The starting design is a nanobody set against the helical face of a ribosome hibernation promoting factor from the Bacteroidota/Chlorobiota group, which it touches with all three CDRs and part of its framework. All the structures and outcomes here are computed predictions, judged at the binding interface, and none has been measured.

Target sequence: MIKINITSRHFKAHETLQDYIKNEIETLSKYHEEILHADVILSYEKAVNSIKSCEINIKLRDKLIAASESSDDYHKSIDKAIDKIETQLLKYKSKNKKEKNNIKKEIIKTI

Starting nanobody: QVQLVESGGGLVQAEGSLRLSCLVSGDISSFASMGWYRQAPGKQREFVARITFNDSTQYADSVRGRFTISKDNSKKTLYLQMGSLQPEDTAVYYCRLRQGKTYWGQGTQVTVSS

Predicted structure:
């Protein structure tokens, strides 16, 4: 299980919204075993026509991946932020594969 | 490349039932998150229901107990069984799937008359 910490600035997020976030982040573990923990910050601006923001920080072994999105609805902001996180996770996975191949080439050269 | 095609919408009287389908085309082995959203005229799109690859489900409070989300991986189809429909459920319903990228259907109209 990924350790997930959710902070709601100046409001109390409904239980169903917290569950939505937790389950969406847990789906990231399907594709990336190196996630150590996730920190999520929910915030808003304006009392009327509120701008609802979601910031997601994902700690990997040697990197922090972050995304922040805002919209008129928390589910939309969460979805967009997770899309950005997943794109970064895929890029991280691809970079690690390239680095492993380069190390194999260096080992062969030293023999 | 993934395409989503919703079907099963239509006109139904209050207290009626409909089943929406979302057929996924293209090469998918699995999606992390699959769901339904809806948008009534003049309103913002809102969350309806979501199912994850490991069958965790979530519902908006306004539909809990009336709607059931499910999937059939062999048919590449996501379902929304809608029961006890009310006029406020009238909207265009959109299928959404996520894996690295979010895919949206074009929507299917559901109209509930009194």
């Amino acid at each position: 299980m990924i350790k997930i910490n959710i902070t709601s600035r100046h409001f109390k997020a409904h239980e169903t919204l917290q569950d939505y976030i937790k389950n969406e982040i847990e789906t990231l573990s399907k594709y990336h075993e190196e996630i150590l923990h996730a920190d999520v910050i929910l915030s808003y601006e304006k009392a009327v026509n509120s701008i609802k923001s979601c910031e997601i920080n994902i700690k990997l072994r040697d990197k922090l991946i972050a995304a922040s999105e805002s919209s008129d609805d928390y589910h939309k902001s969460i979805d967009k932020a997770i899309d950005k996180i997943e794109t970064q996770l895929l890029k991280y996975k691809s970079k690690n594969k390239k680095e492993k191949n380069n190390i194999k080439k260096e080992i062969i050269k030293t023999i | 490349q993934v395409q989503l095609v919703e079907s099963g919408g239509g006109l139904v009287q209050a207290e009626g039932s409909l089943r929406l389908s979302c057929l996924v085309s293209g090469d998918i082995s699995s999606f992390a998150s699959m769901g339904w959203y809806r948008q009534a005229p003049g309103k913002q799109r809102e969350f309806v229901a979501r199912i994850t690859f490991n069958d965790s489900t979530q519902y908006a409070d306004s539909v809990r107990g009336r709607f059931t989300i499910s999937k059939d991986n062999s048919k590449k189809t996501l379902y929304l069984q809608m029961g006890s429909l009310q006029p406020e459920d009238t909207a265009v319903y959109y299928c959404r799937l996520r894996q690295g990228k979010t895919y949206w259907g074009q929507g299917t109209q559901v109209t509930v008359s009194s």

Numbering runs sequentially along each chain, without an antibody scheme. In the nanobody's CDR3, Arg96 forms salt bridges with target Asp79 and Asp83, Arg98 does the same with Glu24 and Glu86, and Thr102 hydrogen bonds to Asp83. CDR1 Ser33 and CDR2 Arg50 also engage target Glu24, while CDR2 Thr52 and Phe53 rest on Thr27. From the framework, Phe47 lies against target Tyr20 and His75, and Tyr37 hydrogen bonds to Asp79.

Each variant makes one edit to the nanobody and is compared with the baseline, meaning the best design up to that point.

If Ser33Tyr is tested, it should come out behind the baseline in predicted binding. The small CDR1 serine hydrogen bonds to target Glu24, whereas the tyrosine gives up that bond and leans on Thr27. The pose shifts, with binder Phe31 reaching target Tyr31 and binder Thr52 leaving Thr27. Tyrosine still has a hydroxyl, but probably holds it too far out to serve the same carboxylate.

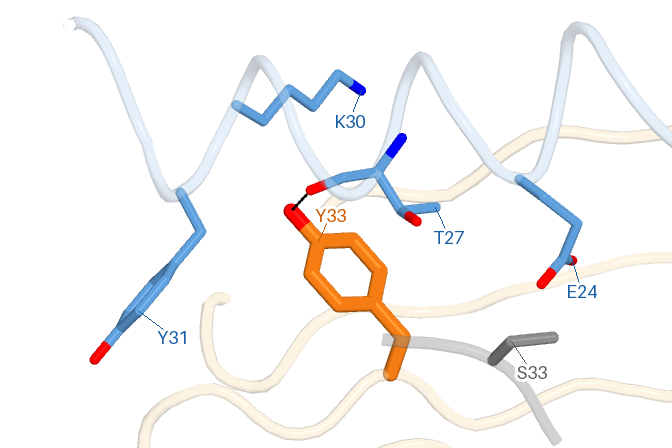
Ser33Tyr near target Glu24, Thr27, Lys30 and Tyr31, with the old side chain in gray, the new one in orange and target residues in blue. Throughout, dashed lines are the polar contacts of just the one model drawn; the description keeps to bonds found in a majority of the models.

Should Arg96His be made, recognition of the target is predicted to deteriorate sharply. The CDR3 arginine lies along target Asp79 and pairs with both it and Asp83. With histidine, the complex has no reliable placement, so there are no new contacts to interpret. A shorter, mostly neutral side chain is presumably a poor partner for these aspartates.

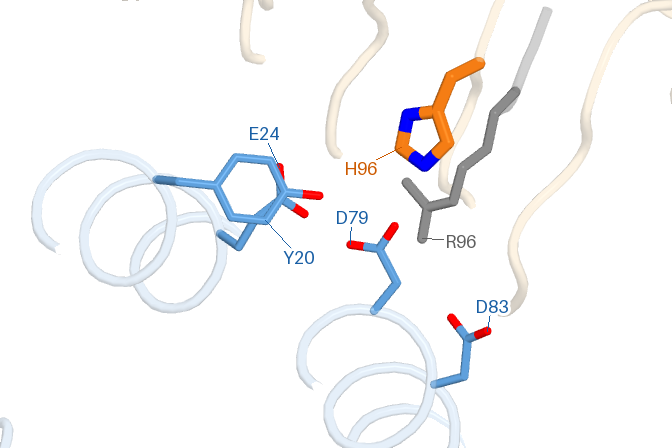
Arg96His with target Tyr20, Glu24, Asp79 and Asp83.

Consider Arg96Lys, which tends to worsen modelled binding, though less severely. Lysine keeps the salt bridge to target Asp79 and adds a hydrogen bond to Tyr20, while binder Arg50 picks up contact with Asn23. The link to Asp83 is gone, however. Positive charge seems to do only part of the job, with arginine's broad guanidinium group better able to span the aspartates.

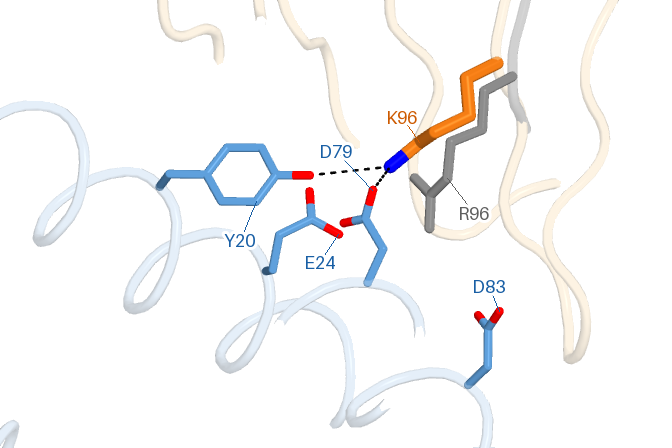
Arg96Lys with target Tyr20, Glu24, Asp79 and Asp83.

The Ser56Asn mutant is expected to bind the target more avidly than the baseline. Serine at this CDR2 position hydrogen bonds to target Asn23, and asparagine keeps that bond while also nestling against the residue. The slightly larger amide plausibly adds contact without sacrificing the polar match. Ser56Asn becomes part of the baseline.

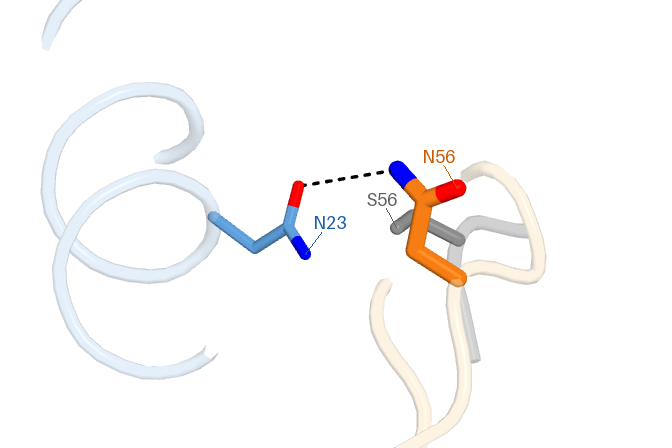
Ser56Asn beside target Asn23.

In the modelled complex, Gln58Lys is a strongly affinity-reducing change. The CDR2 glutamine rests against target Tyr20, and the lysine touches Asn23 instead. Losing the aromatic neighbor may hurt, as may bringing a charge to a spot where it finds no acidic partner.

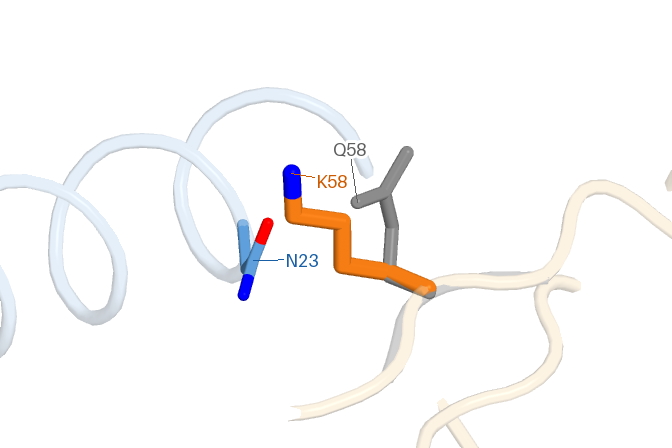
Gln58Lys near target Asn23, with the old binder laid onto the new pose.

If Arg50Tyr is tested, it should finish about level with the baseline in predicted binding. This CDR2 arginine contacts target Tyr20 and Glu24 and forms a salt bridge with the glutamate. Tyrosine covers both, adds Asn23 and replaces the salt bridge with a hydrogen bond. Nearby, binder Phe31 gains contact with target Thr27, Lys30 and Tyr31, while binder Thr52 and Phe53 leave Thr27 and Ala32 leaves Tyr31. A neutral donor apparently can stand in for the charge, but with no net gain the baseline keeps arginine.

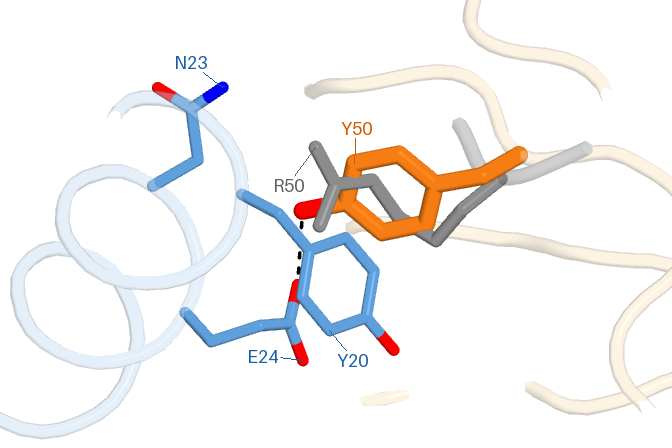
Arg50Tyr with target Tyr20, Asn23 and Glu24.

Should Thr102Arg be made, modelled recognition of the target deteriorates badly. The CDR3 threonine hydrogen bonds to target Asp83, and the arginine lies against that residue and forms a salt bridge, which looks attractive on paper. Binder Tyr37 also gains a hydrogen bond to Tyr20, but Arg96 loses its close fit against Asp79. My inference is that a larger side chain disturbs an arrangement in which Arg96 already serves Asp83.

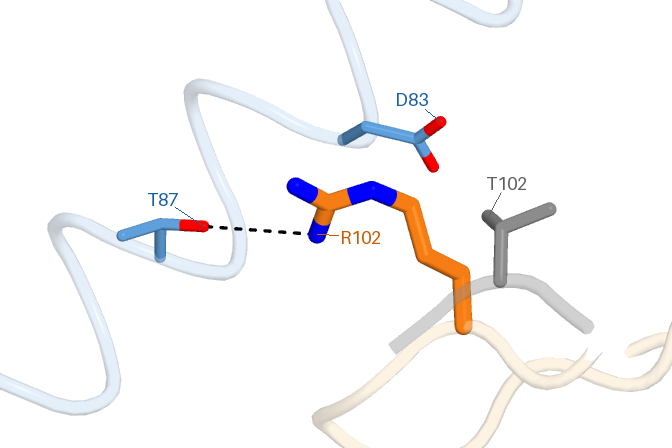
Thr102Arg with target Asp83 and Thr87.

Consider Gln58Asn, which tends to improve predicted binding. Shortening the side chain by one methylene preserves the contact with target Tyr20 and adds a hydrogen bond to Asn23. Binder Asn56 gives up its own hydrogen bond to Asn23, and Gln99 eases away from target Tyr31. The contacts amount to a trade, so it is only a guess that the shorter amide fits more comfortably. The baseline now carries Ser56Asn + Gln58Asn.

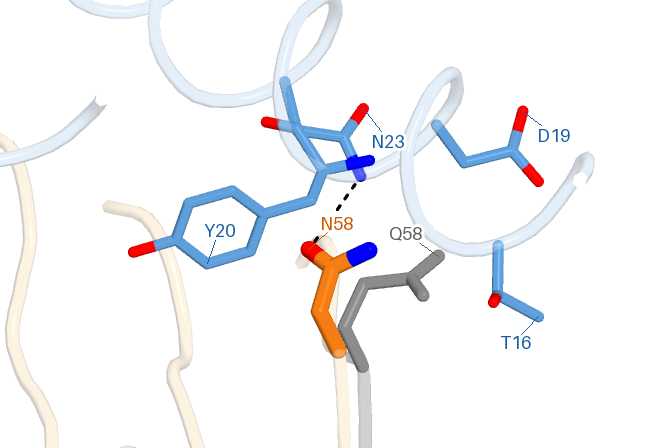
Gln58Asn with target Thr16, Asp19, Tyr20 and Asn23.

The Arg98Met mutant is expected to bind far less avidly than the baseline. In CDR3, Arg98 bridges target Glu24 and Glu86, hydrogen bonds to Thr27 and lies against Ile82 and Glu86. Methionine retains the close contact with Ile82 and Glu86 but none of the polar interactions. That suggests the charged tip, which links the target's helices, supplies much of this residue's value.

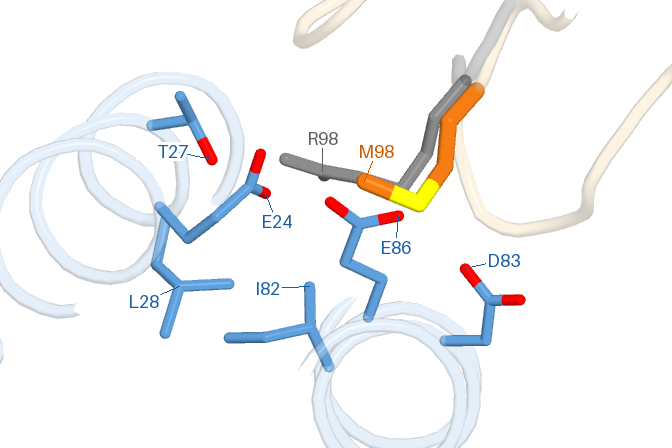
Arg98Met among target Glu24, Thr27, Leu28, Ile82, Asp83 and Glu86.

For the predicted complex, Arg50Met is an affinity-reducing change. Methionine touches target Tyr20, Asn23 and Glu24, just as tyrosine does, but replaces arginine's salt bridge with no polar bond at all. Binder Asn56 also loses contact with Asn23, while Asp61 gains a hydrogen bond to Thr16. Taken together, the variants at position 50 suggest that Glu24 needs a hydrogen bond donor here, charged or otherwise.

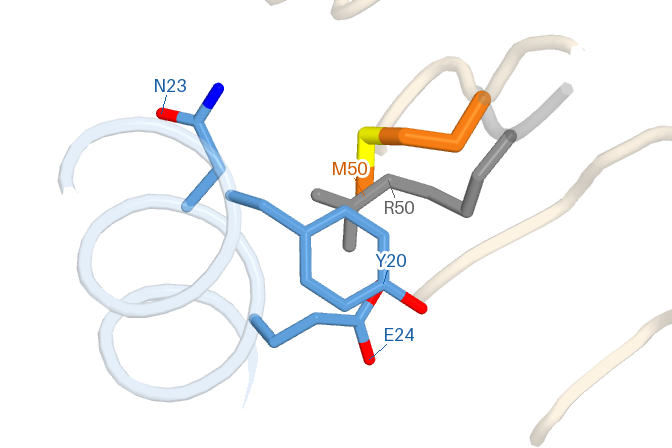
Arg50Met with target Tyr20, Asn23 and Glu24.

If Ser33Leu is tested, it should fall behind the baseline in modelled binding. Leucine presses against target Glu24 and Thr27 but cannot make serine's hydrogen bond to the glutamate. The effects spread: binder Tyr37 loses its bond to Asp79, Asn56 leaves Asn23, and Asn58 trades its Tyr20 contact for a closer fit against Asn23. New contacts from binder Gln44 to Asp72 and Asp61 to Thr16 do not make up the difference. As with tyrosine, extra bulk seems a poor exchange for a well-placed hydroxyl.

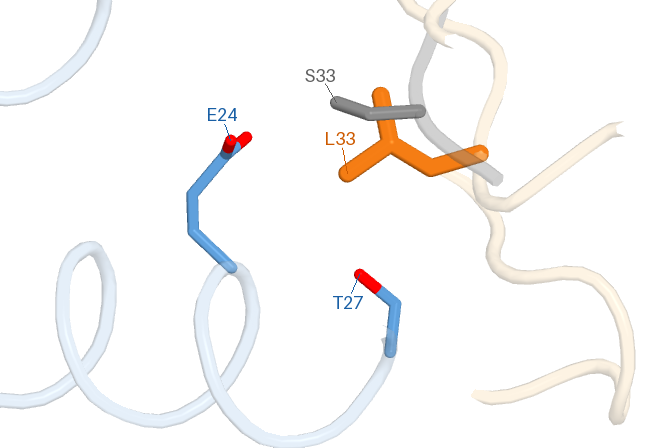
Ser33Leu with target Glu24 and Thr27.

Should Gln99Leu be made, predicted recognition of the target continues essentially unaltered. In the current baseline, this CDR3 glutamine only grazes target Tyr31 and Glu86. Leucine settles against the Tyr31 ring, a reasonable hydrophobic pairing that brings no clear benefit. The position looks peripheral, and glutamine stays.

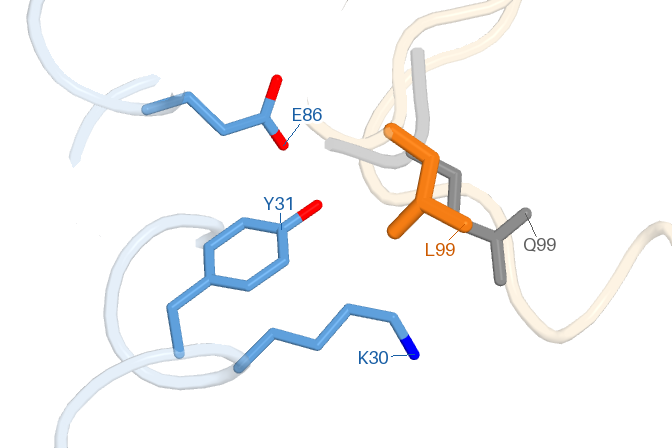
Gln99Leu with target Lys30, Tyr31 and Glu86.

Consider Asn58Leu, which tends to worsen computed binding considerably. Leucine is close to asparagine in shape and still touches target Tyr20, but it loses the hydrogen bond to Asn23 and sits against the acidic Asp19. Binder Arg50 also loses its snug fit against Tyr20 and Glu24, and Gln44 leaves Asp72. The amide's polarity therefore seems to matter as well as its size.

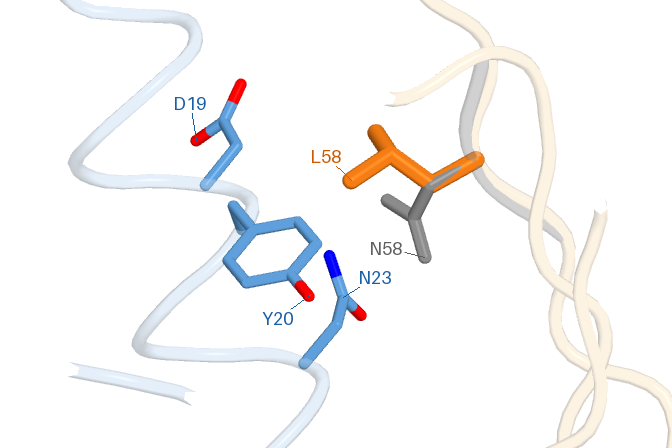
Asn58Leu near target Asp19, Tyr20 and Asn23, with the old binder laid onto the new pose.

The Phe31Leu mutant is predicted to bind much less avidly than the baseline. This CDR1 phenylalanine has no consistent contact with the target, whereas leucine touches Lys30. Binder Ser29 gains contact with target Tyr31, Tyr37 with Asp79, and Arg98 forms a salt bridge to Asp83. Against that, binder Thr52 and Phe53 both come off Thr27, and Gln44 off Asp72. Position 31 may influence how the neighboring loops sit, though the contacts do not explain the size of the drop.

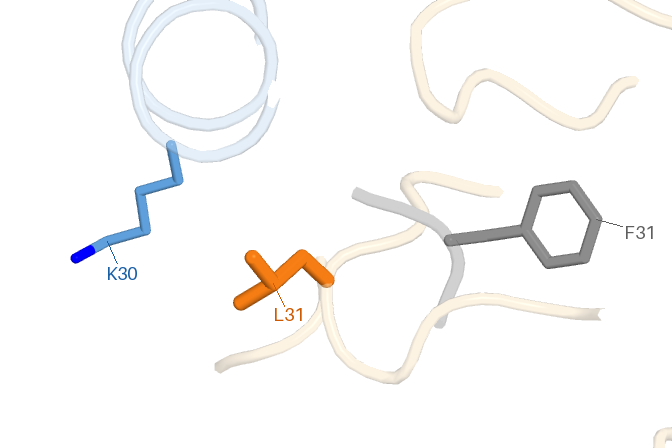
Phe31Leu near target Lys30, with the old binder laid onto the new pose.

In the computed complex, Thr102Leu is a strongly affinity-reducing change. Leucine touches target Asp83 but loses threonine's hydrogen bond, leaving a nonpolar group beside a carboxylate. Binder Arg96 again loses its close fit against Asp79. Since a charged and a hydrophobic replacement share that side effect, crowding is a plausible common cause.

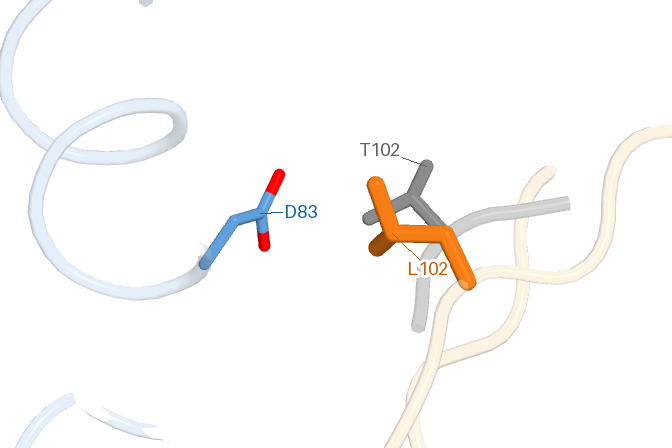
Thr102Leu beside target Asp83.

If Phe31Val is tested, it should come out ahead of the baseline in predicted binding. Neither phenylalanine nor valine holds a lasting contact with the target, and no other contacts are gained or lost, so they offer no explanation. A compact, beta-branched residue might support CDR1 in a way that leucine does not, but that is speculation. Phe31Val joins Ser56Asn + Gln58Asn in the baseline.

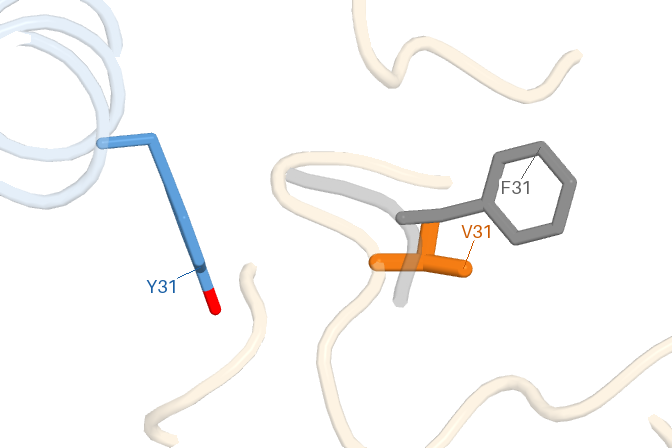
Phe31Val near target Tyr31.

Should Ser33Tyr be made on this updated baseline, recognition is predicted to deteriorate steeply. Serine still hydrogen bonds to target Glu24, and with tyrosine the binder no longer has a dependable position on the target. The direction matches the earlier result and the penalty is larger, which again suggests little tolerance for bulk here.

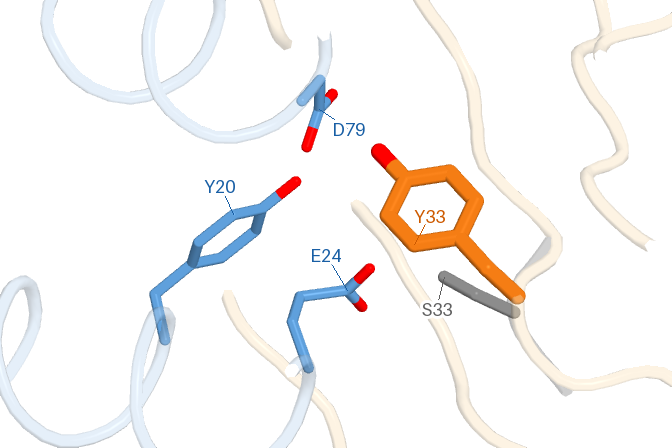
Ser33Tyr with target Tyr20, Glu24 and Asp79, showing the variant laid onto the earlier design's pose.

Consider Arg98Asn, which tends to worsen modelled binding. Asparagine hydrogen bonds to target Tyr31, Asp83 and Glu86, but gives up arginine's salt bridges and its contacts with Thr27 and Ile82. Binder Ser33 also loses its bond to Glu24, and the Gly100 backbone its bond to Glu86. The new polar bonds may be why the penalty is milder than with methionine, yet neither replacement reaches across to Glu24.

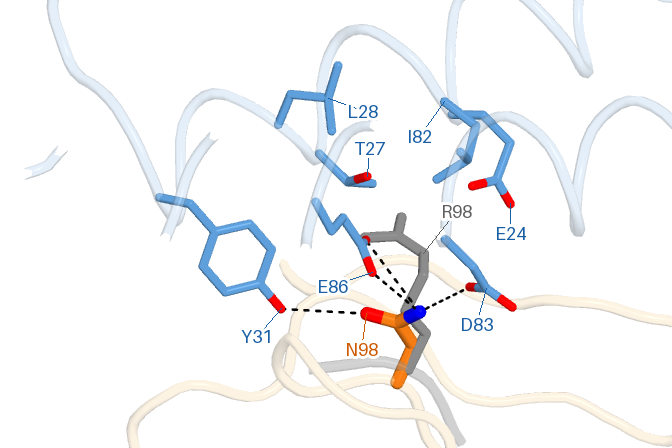
Arg98Asn among target Glu24, Thr27, Leu28, Tyr31, Ile82, Asp83 and Glu86.

The Asn58Phe mutant is expected to bind far less avidly than the baseline. In this baseline, Asn58 rests against target Tyr20 and directs its hydrogen bond to the Thr16 backbone. With phenylalanine, the predicted placement is too uncertain to read contacts from. The ring cannot make that bond and may also be too large for the space.

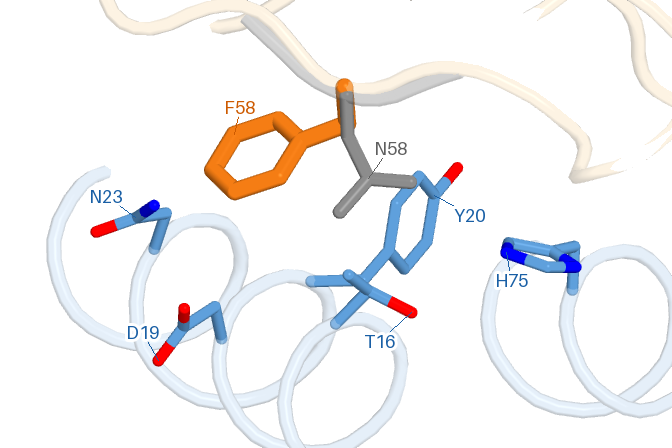
Asn58Phe with target Thr16, Asp19, Tyr20, Asn23 and His75, showing the variant laid onto the earlier design's pose.

The best design overall is Phe31Val + Ser56Asn + Gln58Asn, which is predicted to bind far better than the start and has a confidently modelled interface.

Final nanobody: QVQLVESGGGLVQAEGSLRLSCLVSGDISSVASMGWYRQAPGKQREFVARITFNDNTNYADSVRGRFTISKDNSKKTLYLQMGSLQPEDTAVYYCRLRQGKTYWGQGTQVTVSS

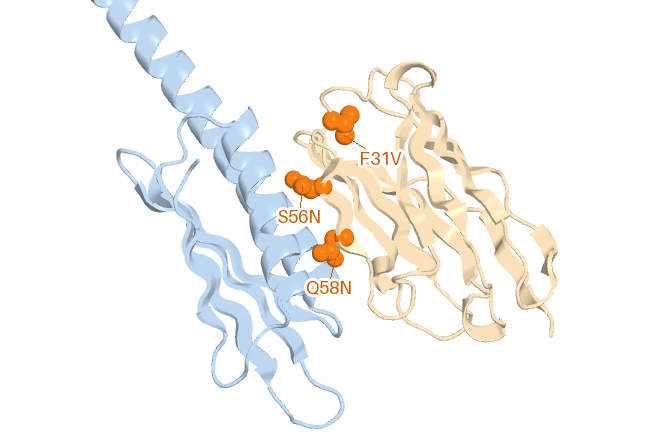
The whole final complex, with the target in pale blue, the binder in pale orange and side chains that differ from the start as orange spheres.

For this target, the predictions favor a binder that meets the acidic patch of Glu24, Asp79, Asp83 and Glu86 with precisely placed donors. That means arginines at binder positions 96 and 98 to span the carboxylates, and small hydroxyl side chains at 33 and 102 for Glu24 and Asp83. Position 50 needs to cover target Tyr20 while bonding to Glu24, which arginine and tyrosine do about equally well.

Along target Thr16, Tyr20 and Asn23, the predictions favor compact neutral amides, with asparagine at both 56 and 58. Valine is preferred at binder position 31 for reasons the contacts leave open, and 99 accepts glutamine or leucine. They disfavor bulk at 33 and 102, lysine or hydrophobic residues at 58, leucine at 31, and trading a polar bond to the acidic patch for nonpolar contact. Even a new salt bridge can come with weaker predicted binding, so any added contact should be weighed against what its neighbors lose.